# Editing a minibinder against fission yeast Tum1

The target is Tum1, a probable 3-mercaptopyruvate sulfurtransferase from Schizosaccharomyces pombe. The site is built largely from loops, with some helical residues, and mixes hydrophobic and charged side chains.

Target sequence: MFSVGKKISFILPIKGVLQKLKDNAQKTVLLDATWYLPTDTKNGKKEYLESRLPGAQYFDIDEAKDHKNPLPHMLPPADEFASYVGKLGIDRNTNVIIYDRKGFFSSPRVFWTFKVFGHEHVFLFPNAFNAWKTEGLELETGEPRTPKPVVYEGAKLNKDLVASFDDIVKVIESPDAAGVHIVDARAHERFLGNVPESRPGLASGHIPTSINIPFTETTAAGITAPKPEEDLEKVFSSHGLTDKSVPIITSCGSGVTASVLFAALKECGFKDVRVYDESWSGYGKRANEDSSLLATGP

Starting 80-residue binder: DKYVRIRISGVDPELLRRFAEEVIRIAERYGVKVEIYVDGDTIEITLRGLSEDTAEWLIFYLRWLAYELGIKVEVEFRKE

Structure prediction before any mutation:
Amino acid sequence: MFSVGKKISFILPIKGVLQKLKDNAQKTVLLDATWYLPTDTKNGKKEYLESRLPGAQYFDIDEAKDHKNPLPHMLPPADEFASYVGKLGIDRNTNVIIYDRKGFFSSPRVFWTFKVFGHEHVFLFPNAFNAWKTEGLELETGEPRTPKPVVYEGAKLNKDLVASFDDIVKVIESPDAAGVHIVDARAHERFLGNVPESRPGLASGHIPTSINIPFTETTAAGITAPKPEEDLEKVFSSHGLTDKSVPIITSCGSGVTASVLFAALKECGFKDVRVYDESWSGYGKRANEDSSLLATGP
Amino acid sequence: DKYVRIRISGVDPELLRRFAEEVIRIAERYGVKVEIYVDGDTIEITLRGLSEDTAEWLIFYLRWLAYELGIKVEVEFRKE
């Protein structure tokens, strides 16, 4: 939740999570957003079915997507988002607390998705399983709880949180006039264009004018938690991102790690941050056909 | 006692060198010991002196990096 005159963090420690779970005045739903890379044999839904935080529902980023779009993980239409989360027992007034087993990897994508559709009561719980155990609390096993479906009203895409390909083109065609930083969460060698893309038809390189901040620079001990705010500010300032009013568009391979950067930037008070949902999966195809869209090297 | 083992084969030698350099860099930062064995076009990297928590996030980080670089890796974690 963001408010004028007072910063309220959407990244909750366990004490804050437990306080919201105890609150009888407002319903709280925990979401397990665990997602694994395509090259991993693990499956997030299968793990969720084995154990979860008590009462957690599973949010599947591969189901809650635009099924008519061949690109991975594209935002669903607003009515399909509403239907999906309504089946999980989430209405507009529900506190949604999102975790994943990796601590701070796939949960920011789901956080961003809720923000995009105007859900203000949404929070991230990093390092959830370890924090839960340290507090002496038990996981839930056996059959997951069945939520009572509700109607989710008023889902509407907030264009201020999403960048399109046309938005990217405007930035690269007039970089001084645009005044926007494009920030790429991919690994450095992939950004440079030094490795081939795994999918055919994608150019190797990056969006002209973009800055590379691999998402792991913003996390502690790998990906288990975000860095503290003051360390995040050092990461961003070392890349020239010091003016919190300058618009930023984050990108990556498919929009998952770009959302990690989105969350980190918002935690640091950057006011205008958007995710380029297509990311390299869409852009790289166009850049393969039009070299004016492609940069390589530093 | 505990170790992480990474096996890679059939990868461009320059890319293998860059990946190995990153593994060494991470290992040094976290006080993890590295052993590298080369057999033909196969490289085996063994990481030792790490806690279970360090091994878990390190495996994920290295899988993410390998995915980003288009490298196929076999990763195992053993408790000896």

Every structure and outcome here comes from a model's prediction, and none from experiment.

At the start, the binder's second helix lays aromatic side chains across the target: Trp57 on Ala221 and Gly222; Phe60 on Lys102, Phe105 and Ile223; Tyr61 on Thr216; Trp64 on Leu37, Ala187, Phe215 and Thr216; and Tyr67 on Leu37, Pro38 and Thr39. Binder Glu68 pairs with target Arg190, while binder Leu15, Arg18 and Leu69 cover the target's Glu189 and Val195. Each variant edits the working design, meaning the best binder so far.

1. Changing aspartate 39 to glutamate leaves predicted affinity about the same. Neither side chain makes lasting contact with the target from this spot on the second strand, and the charge is conserved. The starting sequence remains the working design.

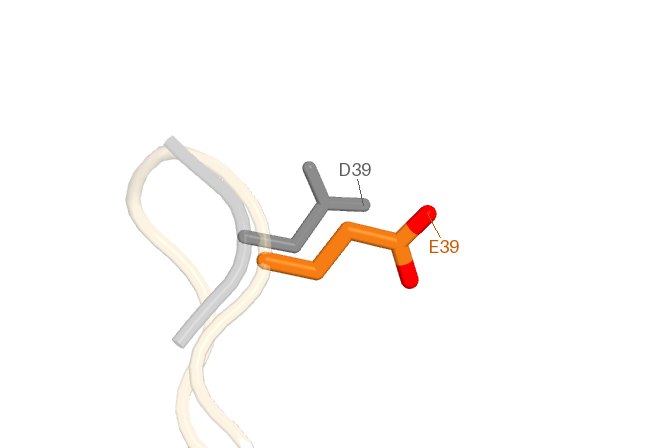
Aspartate 39 to glutamate, old side chain in gray and new in orange, with no target residue (blue in these close-ups) near enough to draw. The close-ups each come from a single predicted structure, whose polar contacts are dashed; only those that persist from model to model count as bonds in the text.

2. With arginine 18 to lysine, glutamate 22 to leucine and arginine 29 to lysine, the variant is less likely to bind, by the model, and is dropped. Lys18 preserves the salt bridge to target Glu189, and the other two first-helix positions lie outside the interface. The contacts do not explain the loss.

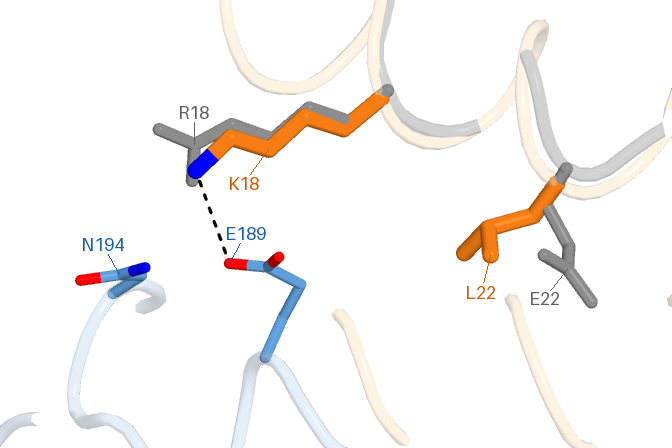
Arginine 18 to lysine and glutamate 22 to leucine, with target Glu189 and Asn194.

3. Arginine 18 to lysine is paired with valine 32 to isoleucine, and predicted affinity increases. The salt bridge to target Glu189 again survives, and binder Leu15 now rests against that glutamate too. Loop residue 32 stays clear of the target, so any effect of its extra methyl group is presumably indirect. Neither edit can be credited alone, and both enter the working design.

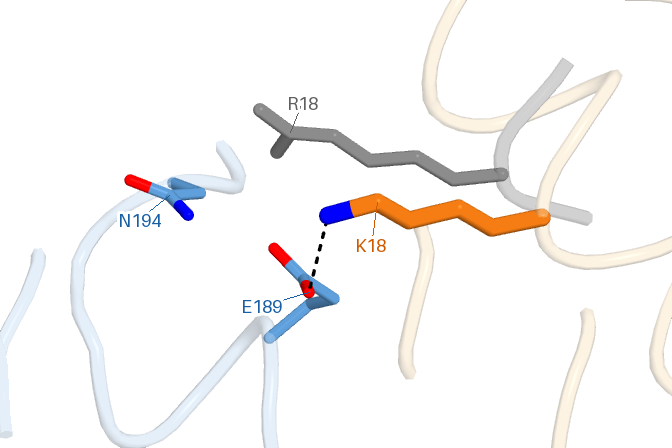
Arginine 18 to lysine beside target Glu189 and Asn194.

4. Valine 11 to methionine makes no appreciable difference to predicted affinity. Neither residue engages the target from this loop. Elsewhere, binder Leu69 gains contact with target Val195 while binder Leu15 loses target Glu189, possibly an even trade. The edit is not kept.

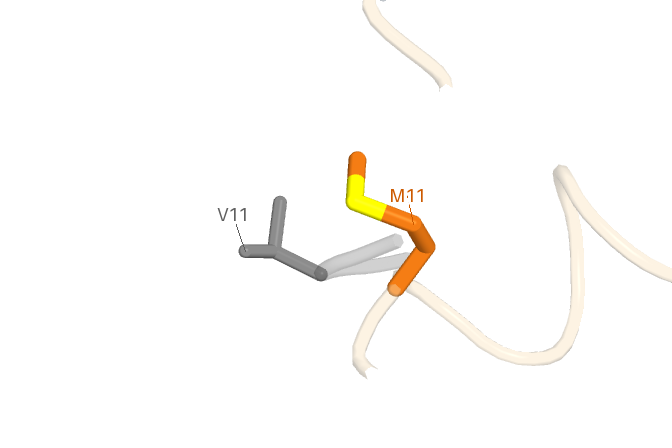
Valine 11 to methionine, with no target residue close enough to show.

5. Predicted affinity decreases slightly when arginine 29 to lysine, isoleucine 32 to valine and threonine 54 to leucine are combined. None of these positions holds a target contact, but binder Leu15 slips off target Glu189. That also happens without cost in variant 4, so it is a weak explanation. The working design stands.

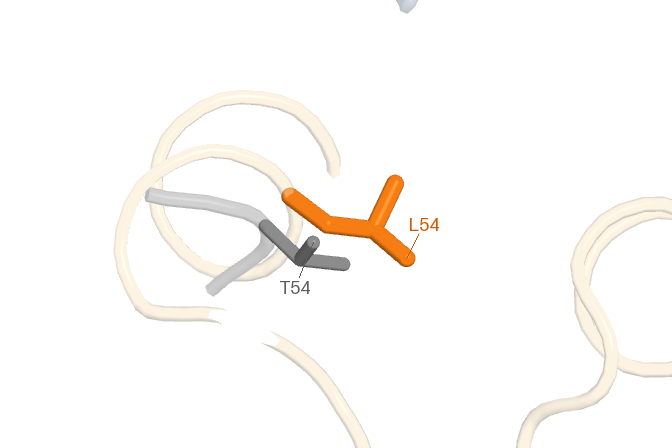
Threonine 54 to leucine, with no target residue within drawing range.

6. This variant combines lysine 33 to glutamate, aspartate 39 to glutamate, threonine 42 to lysine, threonine 46 to valine and aspartate 53 to tyrosine; by the model, it is about as likely to bind. Where Asp53 only grazes target Asn130, the larger tyrosine lies against Asn127 and Asn130 and hydrogen-bonds to Asn127. Binder Trp64 also picks up target Phe105, while the four strand edits stay off the interface. The added contacts bring no net gain, and nothing is carried forward.

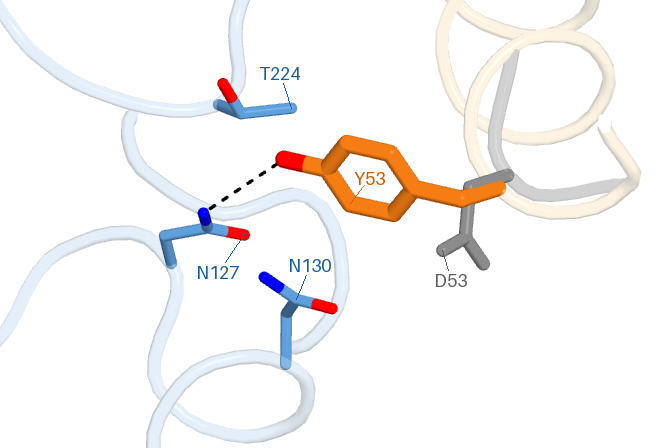
Aspartate 53 to tyrosine, with target Asn127, Asn130 and Thr224.

7. Threonine 46 to valine, on its own, decreases predicted affinity and is discarded. A methyl replaces a hydroxyl on the third strand, with no direct target contact either way. Binder Phe60 loses target Lys102, although binder Asp53 gains a salt bridge to target Lys133 and binder Arg63 reaches target Thr39 and Asp40. The second helix may be seated differently, but the cause of the loss is unclear.

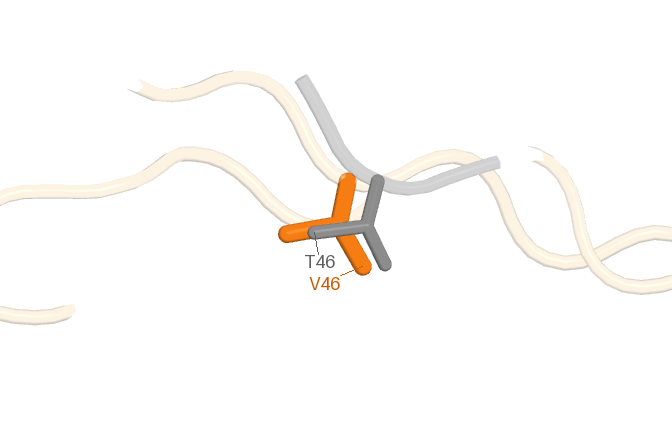
Threonine 46 to valine, too far from the target for any of its residues to appear.

8. Together, aspartate 39 to glutamate, aspartate 41 to glycine and tyrosine 67 to tryptophan make the design slightly more likely to bind, by the model. In the working design Tyr67 meets target Leu37 and Thr39; the broader indole covers Pro38 as well, and binder Arg63 settles against target Asp40. Aromatic rings suit proline, and glycine might ease its loop away from the interface, but the effects cannot be separated. All three edits are kept.

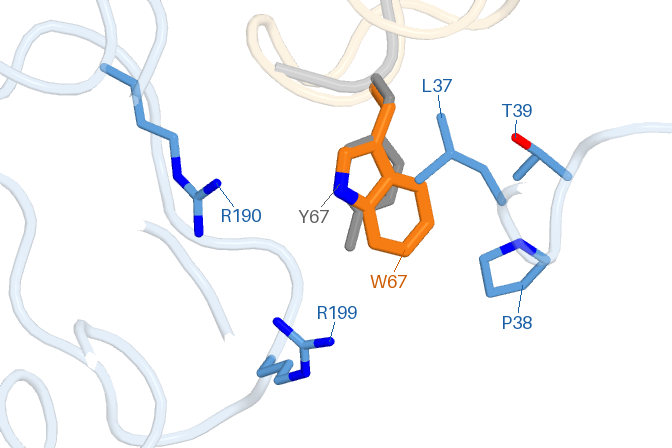
Tyrosine 67 to tryptophan, with target Leu37, Pro38, Thr39, Arg190 and Arg199.

9. On changing glutamate 68 to tyrosine, predicted affinity decreases sharply. The glutamate fits against target Arg186, Ala187 and Arg190, accepting a backbone hydrogen bond from Ala187 and forming a salt bridge with Arg190. A bulky, neutral ring probably cannot replace that arrangement. The model cannot place this variant reliably, so its contacts are unknown, and Glu68 stays.

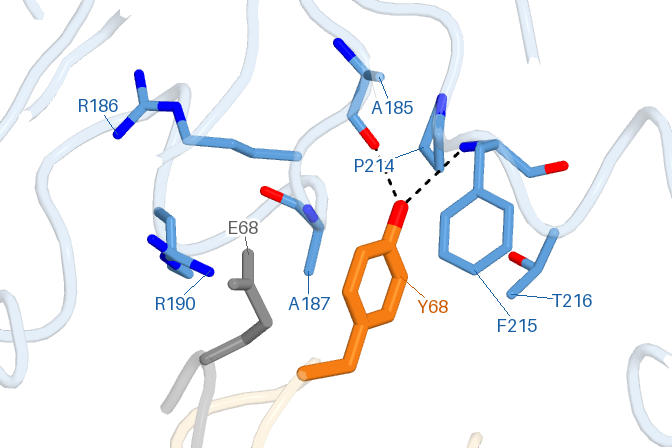
Glutamate 68 to tyrosine, among target residues including Arg186, Ala187 and Arg190.

10. Threonine 46 to valine returns with aspartate 53 to tyrosine, and predicted affinity holds level. Tyr53 again finds target Asn127 and Asn130, while binder Arg63 and Glu68 lose their packing against target Asp40 and Arg186, respectively. The tyrosine may offset a cost of the valine, though the background has changed since variant 7. Neither edit is adopted.

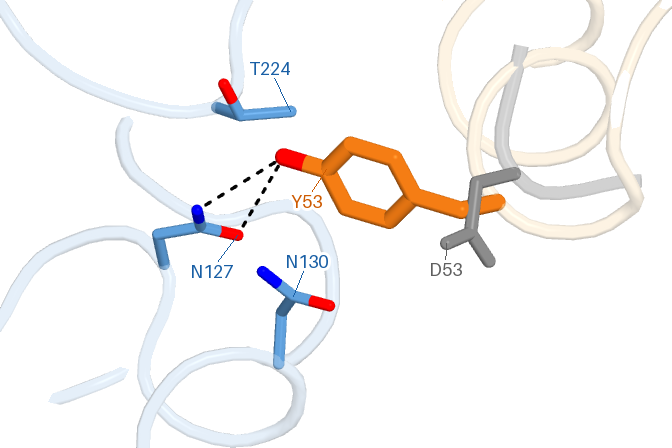
Aspartate 53 to tyrosine near target Asn127, Asn130 and Thr224.

11. A variant carrying threonine 42 to lysine, aspartate 53 to tyrosine and leucine 69 to methionine is about as likely to bind as the working design, by the model. Tyr53 makes its hydrogen bond to target Asn127 and leans on Asn130. Where Leu69 sits against target Glu189, methionine only brushes Glu189 and Val195. Once more the new hydrogen bond comes with no overall benefit, and the variant is set aside.

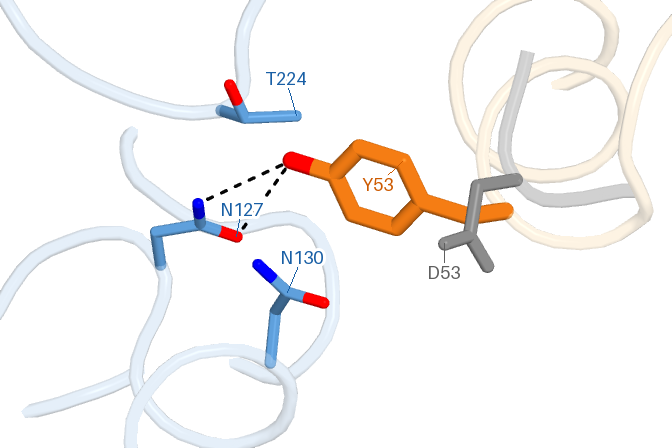
Target Asn127, Asn130 and Thr224 around the edit of aspartate 53 to tyrosine.

12. Leucine 69 to methionine alone leaves predicted affinity essentially unchanged. Packing against target Glu189 again gives way to light contact with Glu189 and Val195, and binder Glu68 loses target Arg186. Neither lost contact seems essential. The working design retains leucine.

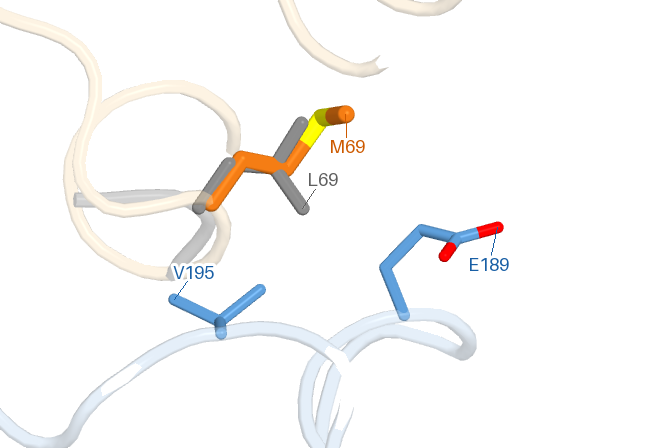
Leucine 69 to methionine, with target Glu189 and Val195.

13. After valine 11 to methionine, glutamate 44 to threonine and tryptophan 67 to tyrosine, predicted affinity hardly moves. Positions 11 and 44 lie off the interface. The smaller ring at 67 gives up target Pro38, and binder Trp64 loses target Thr216, suggesting that both contacts are dispensable. The working design is unchanged.

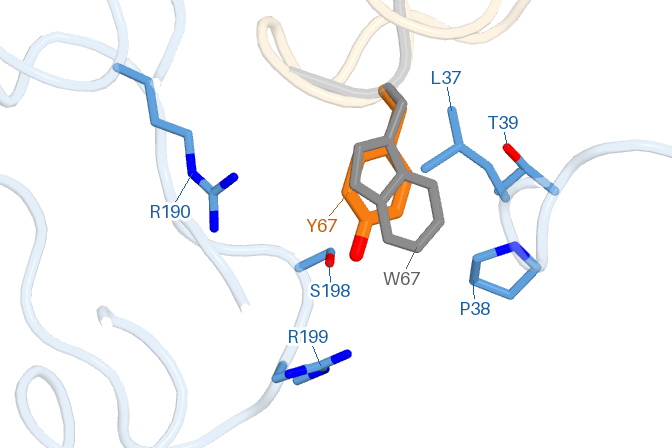
Tryptophan 67 to tyrosine, with target residues including Leu37, Pro38 and Thr39.

14. Aspartate 12 to asparagine, tryptophan 67 to tyrosine, leucine 69 to methionine and valine 75 to isoleucine come together, and predicted affinity increases slightly. Residue 12 skims target Asn194 before and after, and residue 75 has no lasting target contact. As before, Tyr67 releases target Pro38, Met69 touches only lightly, and binder Glu68 loses target Arg186. These contacts do not account for the gain; the edits at 12 and 75 may contribute, but neither is tested alone. All four join the working design.

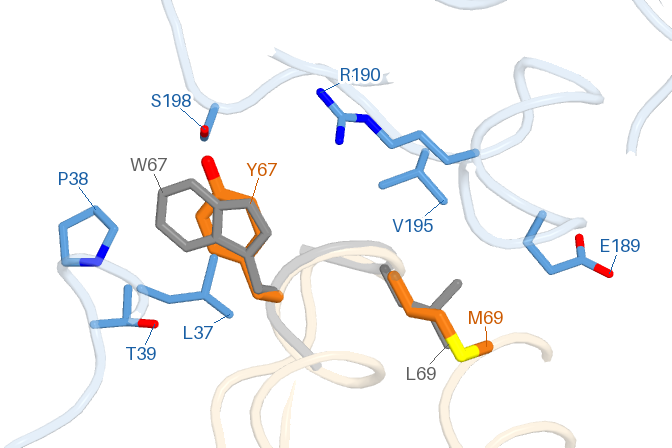
Tryptophan 67 to tyrosine and leucine 69 to methionine, with target residues including Leu37, Pro38, Thr39, Glu189 and Val195.

Variant 14 is the best overall and, by the model, far more likely to bind than the start. It differs from the start by Asn12, Lys18, Ile32, Glu39, Gly41, Met69 and Ile75.

Final binder: DKYVRIRISGVNPELLRKFAEEVIRIAERYGIKVEIYVEGGTIEITLRGLSEDTAEWLIFYLRWLAYEMGIKVEIEFRKE

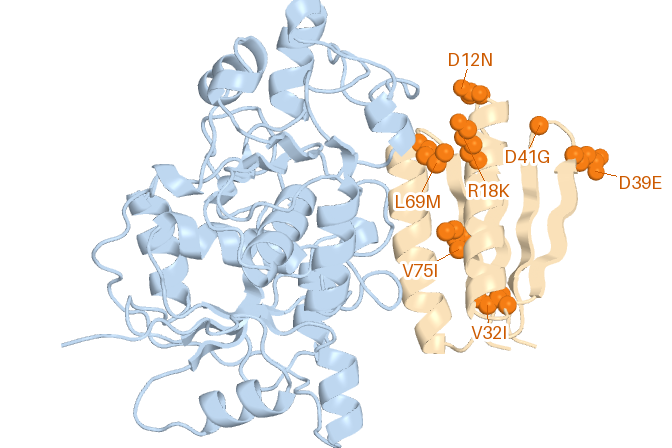
The final complex, with the target pale blue, the binder pale orange and side chains that differ from the start as orange spheres.

For this target, the predictions favor a helix with an aromatic face: Trp57 on the target's Ala221 loop, Phe60 among target Tyr36, Lys102, Phe105 and Ile223, Tyr61 on target Thr216, and Trp64 among target Leu37, Phe105, Ala187 and Phe215. These four are never edited, so their importance is inferred from contacts. Position 67 accepts tyrosine or tryptophan against the target's Leu37 loop.

Around that face, the predictions favor complementary charges: glutamate at 68 for target Arg190 and the Ala187 backbone, and a basic residue at 18 for target Glu189, flanked by binder Leu15 and leucine or methionine at 69. They show no clear reward for tyrosine at 53, and they suggest that conservative edits outside the interface can matter in either direction. They disfavor valine at 46 as a lone edit and, most strongly, trading the carboxylate at 68 for a tyrosine ring.